# Mutating a nanobody against a recombinase zinc beta ribbon protein

The target is a bacterial recombinase zinc beta ribbon domain-containing protein.

Target sequence: MILGKCPYCSDGNVEVRDKEVSGKKVKLYACSNAHWKTEDGELFELRDDASCEFRIWQNALGKYGKWLTYKEVRELLENETIEVELLSKKYGKKVYYKKFITLNPEYGVSVIWD

Starting nanobody, numbered sequentially along the chain: EVQLVESGGGLVQAGGSLRLSCAASGFTSNFRYWGWYRQAPGKQRVVVASIFFDGLINYANSVKGRFTISRDNAKNTVYLQMNSLKPEDTAVYYCARDDDPGDPPKYSWGQGTQVTVSS

Predicted starting complex, target first:
Amino acid sequence: MILGKCPYCSDGNVEVRDKEVSGKKVKLYACSNAHWKTEDGELFELRDDASCEFRIWQNALGKYGKWLTYKEVRELLENETIEVELLSKKYGKKVYYKKFITLNPEYGVSVIWD
Amino acid sequence: EVQLVESGGGLVQAGGSLRLSCAASGFTSNFRYWGWYRQAPGKQRVVVASIFFDGLINYANSVKGRFTISRDNAKNTVYLQMNSLKPEDTAVYYCARDDDPGDPPKYSWGQGTQVTVSS
């Protein structure tokens, strides 16, 4: 499944890949030109034939209760920056905050804090 | 605040090897980025090797195939194995770490360790 054009290479598309991390099923939204290899299942090195390294994990913001949907990733790829709800557990309460998130070539996504 | 201490630098002949260590201490969370930079005299500090939270690793083209980054989560330490060293690898090597998902990144830096490669 293709979610949009890769923002960091000229001919790549961001596609959905099924992964398992610590026994949990997780989607990886990765550029079609991004491929990794591993010998230990723990560290991943970019393959010699890969020309891109861009990826966004579905659970990249899971610390803040946010798992990215296909729609949100499409919007992020189209607009570079979108608004999402994040969960805060400060002050003994669960409170949702709206924050902007943005594309980042190294981290996939980053939160814009005030 | 995270504090980083590099070790393992020194003087080595061209073709030799060194292993650098970077130990993190203080109040830490799970890291988002942890990497090695180097700065030759009169030059800007540039990235050498990095590990991201998901286990992805990257190398500068000039060290690919010669340097290997690794980590030991139990010791909260990252390593740089440097093989086939060249005089152009001479620099102060710094480790850097970012624990926050913010933009821009906010790095913690070590004090650096000198690596000198003689021809």
């Amino acid at each position: 499944m293709i979610l949009g054009k890769c923002p960091y290479c000229s001919d790549g598309n961001v596609e959905v890949r099924d992964k398992e991390v610590s026994g949990k099923k997780v989607k990886l939204y990765a550029c079609s030109n991004a491929h990794w290899k591993t010998e230990d299942g723990e560290l991943f090195e970019l393959r010699d034939d890969a020309s891109c390294e861009f990826r966004i994990w579905q659970n990249a913001l899971g610390k803040y209760g946010k798992w990215l949907t296909y729609k949100e990733v499409r919007e992020l790829l189209e607009n570079e920056t979108i608004e999402v709800e994040l969960l805060s557990k400060k002050y003994g309460k669960k409170v949702y905050y709206k924050k902007f998130i943005t594309l980042n070539p190294e981290y996939g996504v980053s939160v814009i804090w005030d | 605040e995270v504090q980083l201490v590099e070790s393992g630098g020194g003087l080595v002949q061209a073709g030799g090897s060194l292993r650098l260590s970077c130990a993190a201490s203080g109040f830490t969370s799970n890291f988002r980025y942890w990497g090695w930079y180097r700065q030759a005299p009169g030059k800007q500090r540039v990235v050498v090797a990095s590990i991201f939270f998901d286990g992805l690793i990257n190398y500068a083209n000039s060290v690919k195939g010669r340097f290997t980054i690794s980590r030991d989560n139990a010791k909260n330490t990252v390593y740089l194995q440097m093989n086939s060293l060249k005089p152009e690898d001479t620099a102060v090597y710094y480790c850097a770490r970012d624990d926050d998902p913010g933009d821009p990144p906010k790095y913690s830096w070590g004090q650096g360790t000198q690596v000198t490669v003689s021809s």

Every structure and every judgment of binding here comes from computation, not experiment.

## 1. N30D and R32Y

In the binder's CDR1, N30 has no stable partner, while R32 lies against target Y107 and hydrogen-bonds to target S110. The double mutant ranks better and becomes the incumbent. Y32 still meets target Y107, and D30 grazes target K63, which now also bonds to binder D99 and D100. Added negative charge may suit this lysine, but neither mutation can be credited separately.

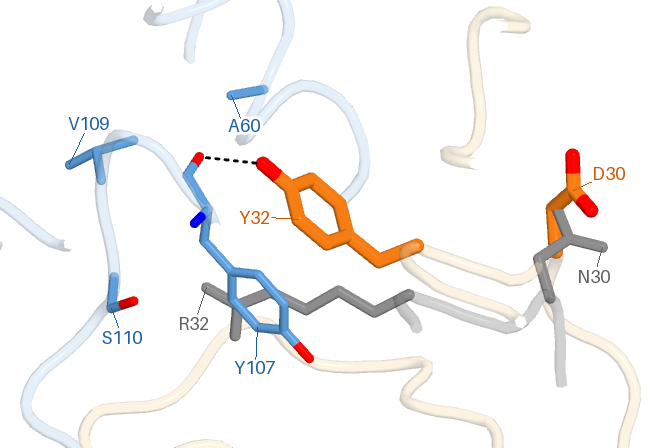
R32Y and N30D near target A60, Y107, V109 and S110, with old side chains gray, new ones orange and target residues blue. Here and below, any dashes link polar atoms that lie close in one sampled model; the text counts only contacts that most of the models share.

## 2. L56F and D100I

L56 in CDR2 rests against target W36, R55 and W57; D100 in CDR3 forms a salt bridge with target K63 and a hydrogen bond with target Y64. Computed binding goes down. F56 adds target F44 and I100 meets target W113, but these nonpolar contacts may not repay the lost polar ones.

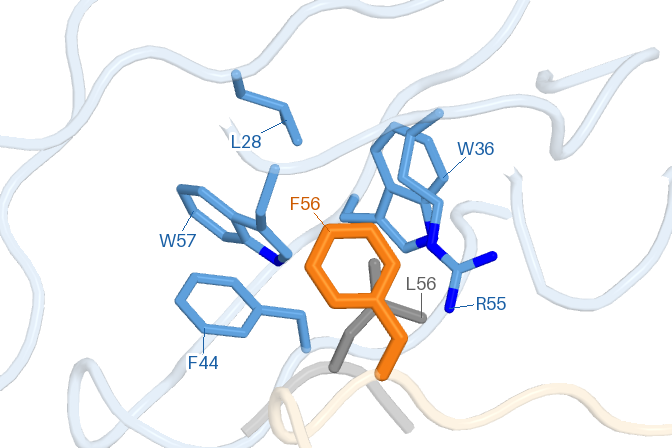
L56F among target L28, W36, F44, R55 and W57.

## 3. Y107F

The binder's own Y107, in CDR3, only brushes target E106 and Y107. Without its hydroxyl, the mutant scores below the incumbent. F107 still grazes target Y107, and such faint contacts do not explain the drop.

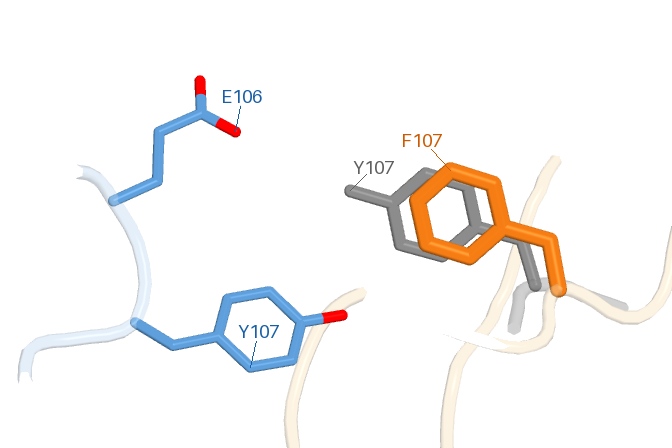
Binder Y107F beside target E106 and Y107.

## 4. D103W

D103 in CDR3 leans on target T102 and makes a backbone-to-backbone hydrogen bond with target V111. The tryptophan mutant is a far poorer predicted binder and cannot be placed reliably on the target. Its bulky ring probably does not fit where the loop meets the target's strand.

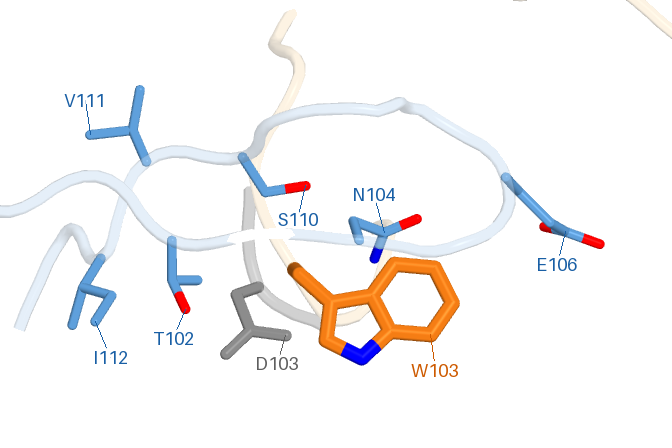
D103W, overlaid on the incumbent's pose, near target T102, S110 and V111.

## 5. G102V

The backbone of G102, also in CDR3, hydrogen-bonds to target S110. Valine is predicted to be harmful. It reaches target W113 but gives up that bond, perhaps because a branched residue cannot easily adopt glycine's backbone shape.

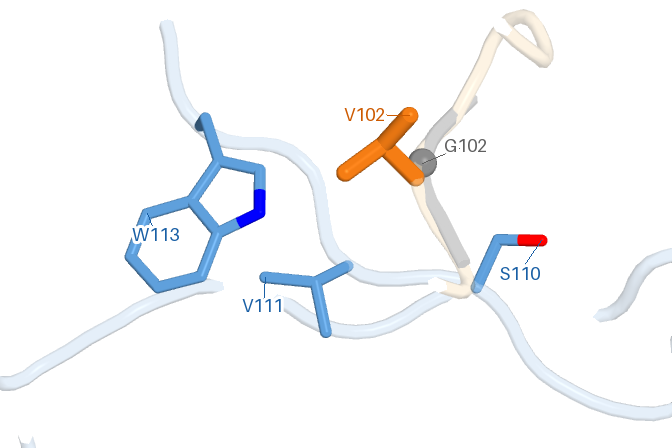
G102V beside target S110, V111 and W113.

## 6. N58K

N58 in CDR2 makes only glancing contact with target W36, L46 and E53. With lysine, the mutant scores far above the incumbent and replaces it. K58 lies along target E53 and forms salt bridges with both that residue and target E106. A long, positive side chain between two carboxylates is the likely source of the gain.

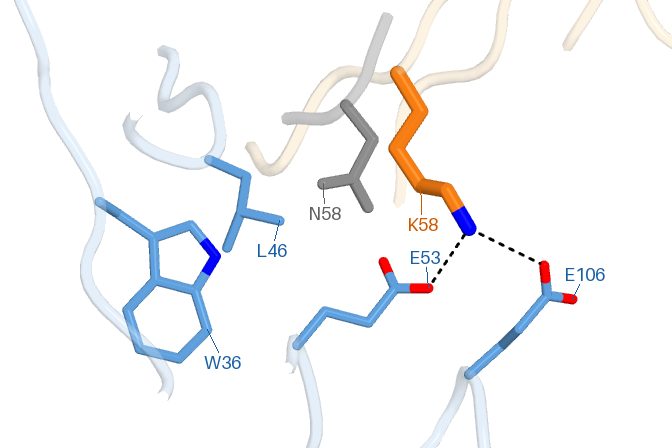
N58K with target W36, L46, E53 and E106.

## 7. I57T and D99E

I57 in CDR2 sits against target L43 and E45 and pairs its backbone with target F44. D99 in CDR3 has a backbone hydrogen bond to target K63. Computed binding falls steeply. T57 adds a hydrogen bond to target F44 but leaves target E45, while E99 merely skims target K63. Reduced packing, a disturbed CDR3 or both could be responsible.

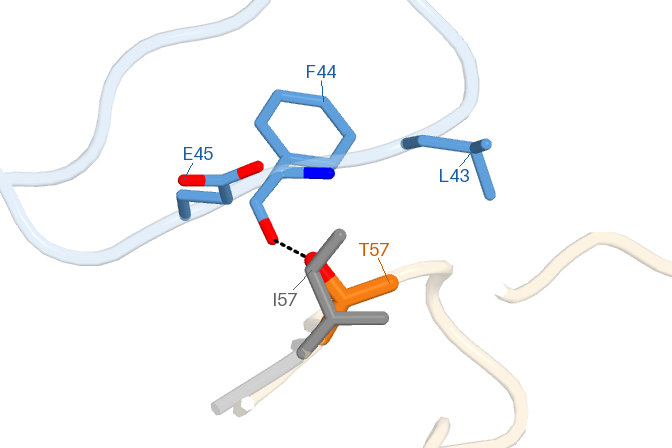
I57T against target L43, F44 and E45.

## 8. Y32G

Y32 in CDR1 hydrogen-bonds to the backbone of target A60 and rests on target Y107. The glycine mutant ranks far worse. G32 holds no lasting contact, and binder P101 comes away from target L61 and Y64. Glycine's flexibility may unsettle CDR1 and the neighboring CDR3.

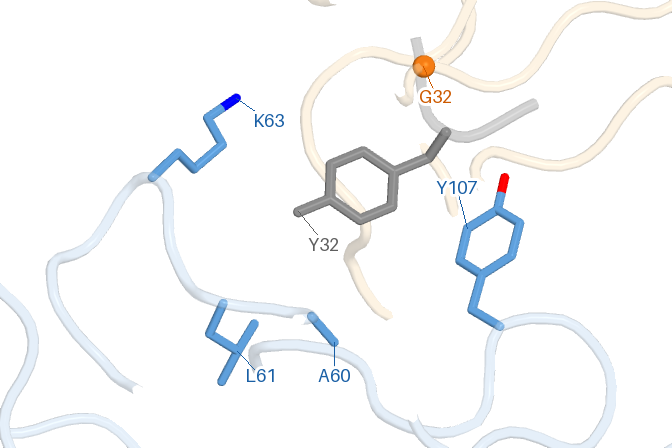
Y32G near target A60, L61, K63 and Y107.

## 9. F52H

The ring of F52 in CDR2 covers target E106 and Y107. Histidine gives a poorer predicted binder. H52 hydrogen-bonds to target E106 but loses target Y107, and binder K58 loses its salt bridge to that glutamate. The smaller, polar ring may pack less well while competing with the lysine.

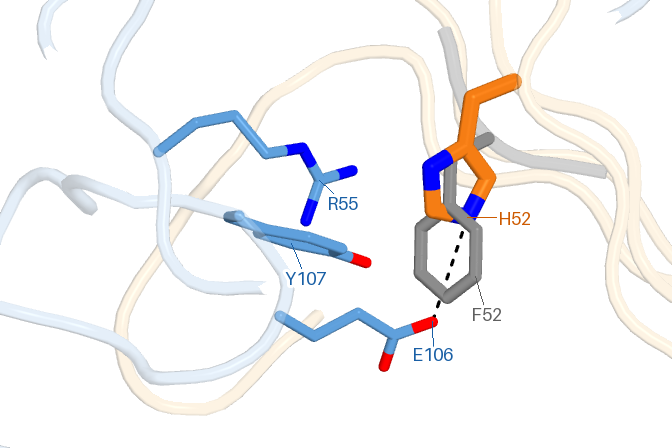
F52H beside target R55, E106 and Y107.

## 10. Y32P

Proline now replaces binder Y32, the partner of target A60 and Y107. This mutation is predicted to be harmless, though the incumbent stays. Like glycine, P32 has no stable target contact. Their different outcomes suggest that a restrained backbone matters more here than the tyrosine's own contacts.

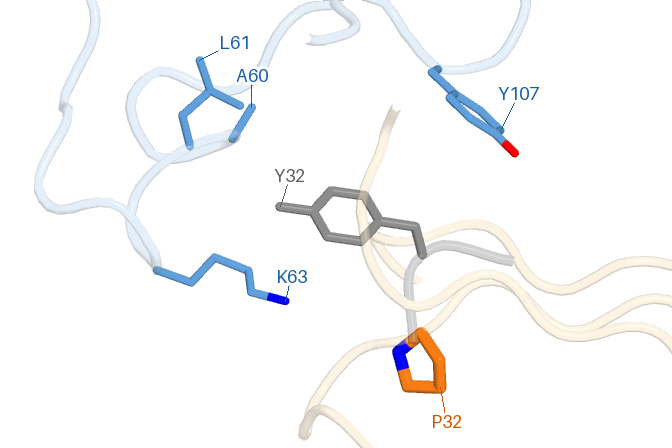
Y32P near target A60, L61, K63 and Y107.

## 11. G102L and P105W

Both CDR3 residues touch lightly: G102 at target S110, V111 and W113, and P105 at target Y107. The pair scores far below the incumbent, and no trustworthy bound arrangement emerges. One or both larger side chains probably crowd the interface, since light contact need not mean spare room.

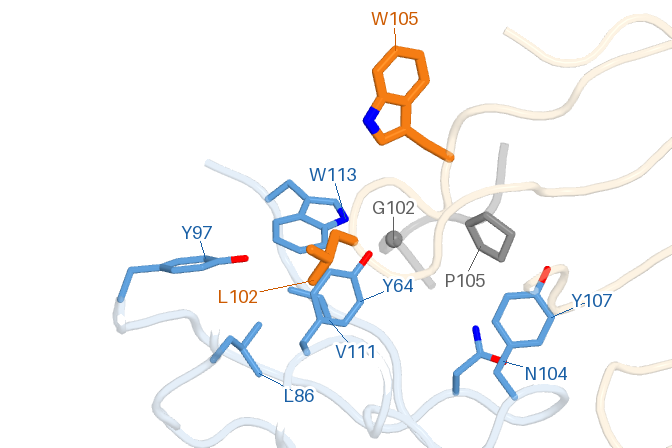
G102L and P105W, overlaid on the incumbent's pose, near target Y64, Y107, V111 and W113.

## 12. D100I

In the incumbent, binder D100 both lies against and hydrogen-bonds to target W113. Isoleucine, this time on its own, ranks worse. It keeps the packing but cannot make the bond, which suggests that this CDR3 site prefers a polar side chain.

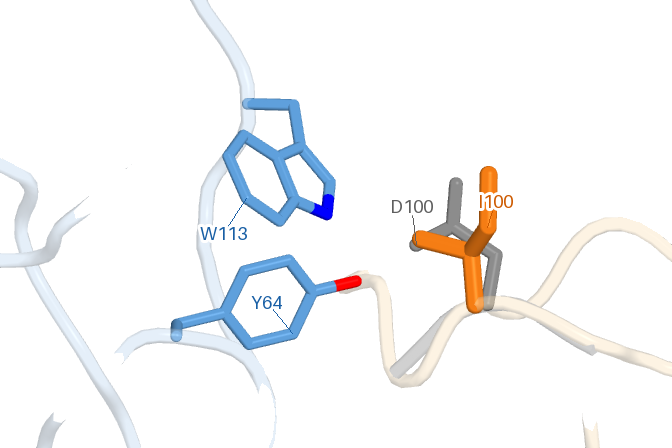
D100I beside target Y64 and W113.

## 13. P101G

P101 in CDR3 nestles against target L61 and Y64 and bonds backbone to backbone with target V111. Computed binding goes up, and glycine is carried forward. The backbone bond survives, binder Y32 gains target K63 and Y64, and binder F53 gains target A60. Removing the rigid ring may let the neighboring loops settle closer.

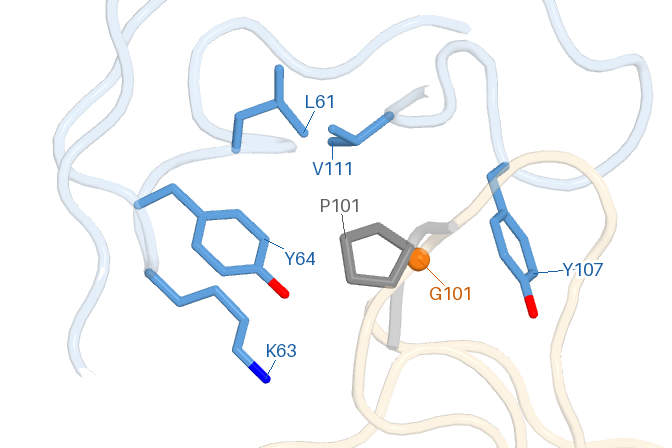
P101G among target L61, K63, Y64, Y107 and V111.

## 14. Y32P and P105R

Binder Y32 now engages target A60, K63, Y64 and Y107, while P105 in CDR3 just reaches target Y107. This mutant ranks far worse. Neither new residue finds a steady partner, and binder D103 loses target T102 and V111. The tyrosine may matter more now that it has more contacts, or arginine may displace CDR3; the pair cannot tell us which.

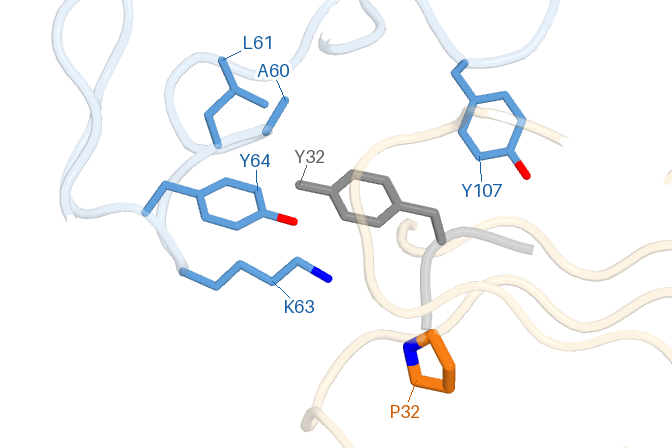
Y32P near target A60, K63, Y64 and Y107.

## 15. D54Y

D54 in CDR2 forms a salt bridge with target R55 and both touches and hydrogen-bonds to target W57. Tyrosine leaves computed binding about level and is not kept. Y54 spreads over target V21, W57 and N59, hydrogen-bonding to the last, which plausibly offsets the lost charge pair.

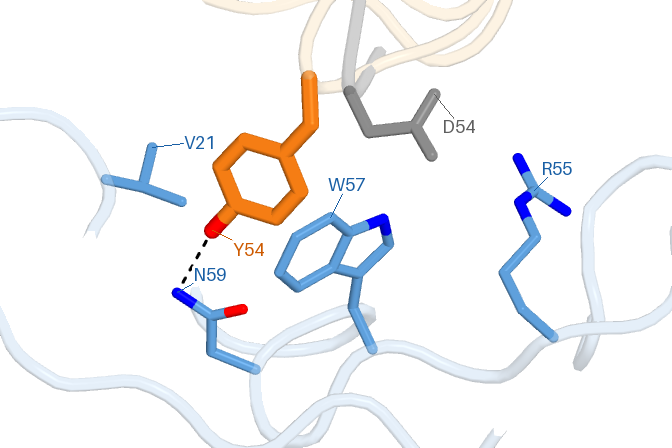
D54Y with target V21, R55, W57 and N59.

## 16. Y107F

Binder Y107 in CDR3 now grazes only target Y107. On this background, the mutant ranks about even with the incumbent, which stays. F107 keeps the same faint touch, and the contacts do not clearly explain why the earlier penalty disappears.

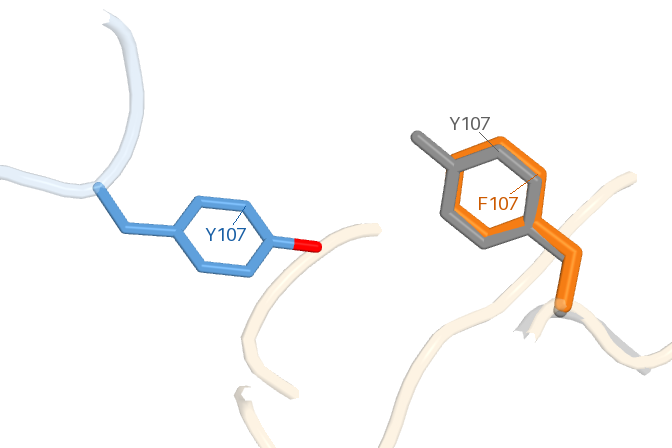
Binder Y107F beside target Y107.

## 17. L56F and G101L

L56 in CDR2 currently rests on target E45, and G101 in CDR3 pairs with the backbone of target V111. The result is a comparable predicted binder, and neither mutation is retained. F56 adds target W36, L46, E53 and R55; L101 keeps the backbone bond and meets target Y107 and V109. Binder Y32 and F53 both lose target Y107, possibly cancelling those gains.

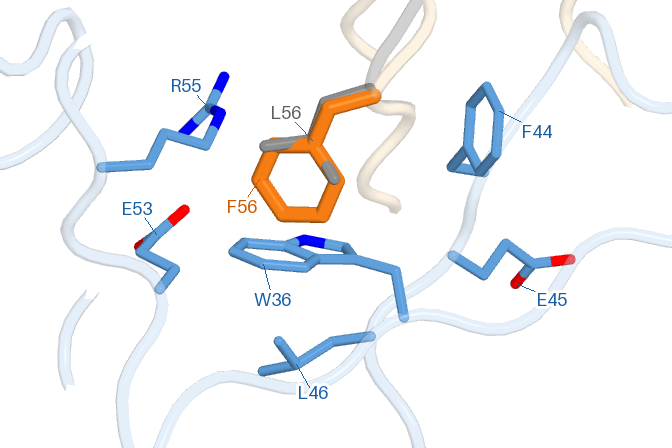
L56F among target W36, E45, L46, E53 and R55.

## 18. F52Y

Binder F52 lies across target E106 and Y107. Adding a hydroxyl is predicted to be harmless, and the incumbent stands. Y52 keeps both contacts and hydrogen-bonds to target E106, while binder K58 loses its packing against target E53. Preserved aromatic contact may be why tyrosine fares better than histidine.

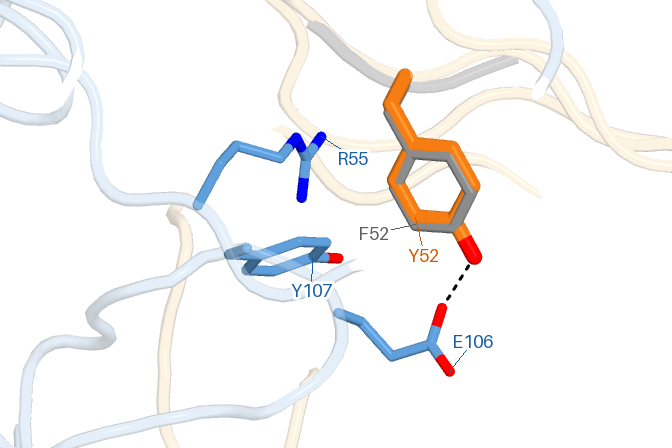
F52Y beside target R55, E106 and Y107.

## What the predictions favor

The best design is mutant 13, which carries N30D, R32Y, N58K and P101G. It ranks far better than the start, and its interface is modelled with confidence.

Final sequence: EVQLVESGGGLVQAGGSLRLSCAASGFTSDFYYWGWYRQAPGKQRVVVASIFFDGLIKYANSVKGRFTISRDNAKNTVYLQMNSLKPEDTAVYYCARDDDGGDPPKYSWGQGTQVTVSS

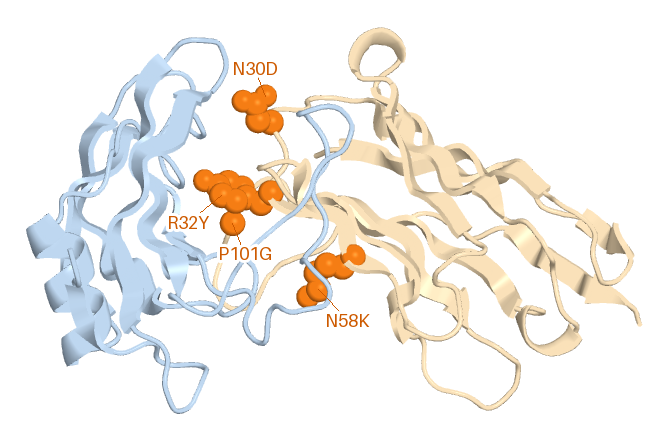
The final complex, with the target pale blue, the binder pale orange and side chains that differ from the start as orange spheres.

The predictions favor a binder anchored by backbone hydrogen bonds at two places: its G55 and I57 to target F44, and its G101 and D103 to target V111. The clearest side-chain preference is lysine at binder position 58, bridging target E53 and E106.

Around target Y107, they favor phenylalanine or tyrosine at binder position 52 and tyrosine at 32, accompanied by glycine rather than proline at 101. Binder position 100 does better with aspartate than isoleucine, while 54 accepts aspartate or tyrosine.

In the binder, the predictions argue against glycine at 32, histidine at 52 and added bulk at 102 or 103, as well as the pairs I57T with D99E and Y32P with P105R. Extra hydrophobic contact is no guarantee of better computed binding, particularly when it costs an existing hydrogen bond or salt bridge.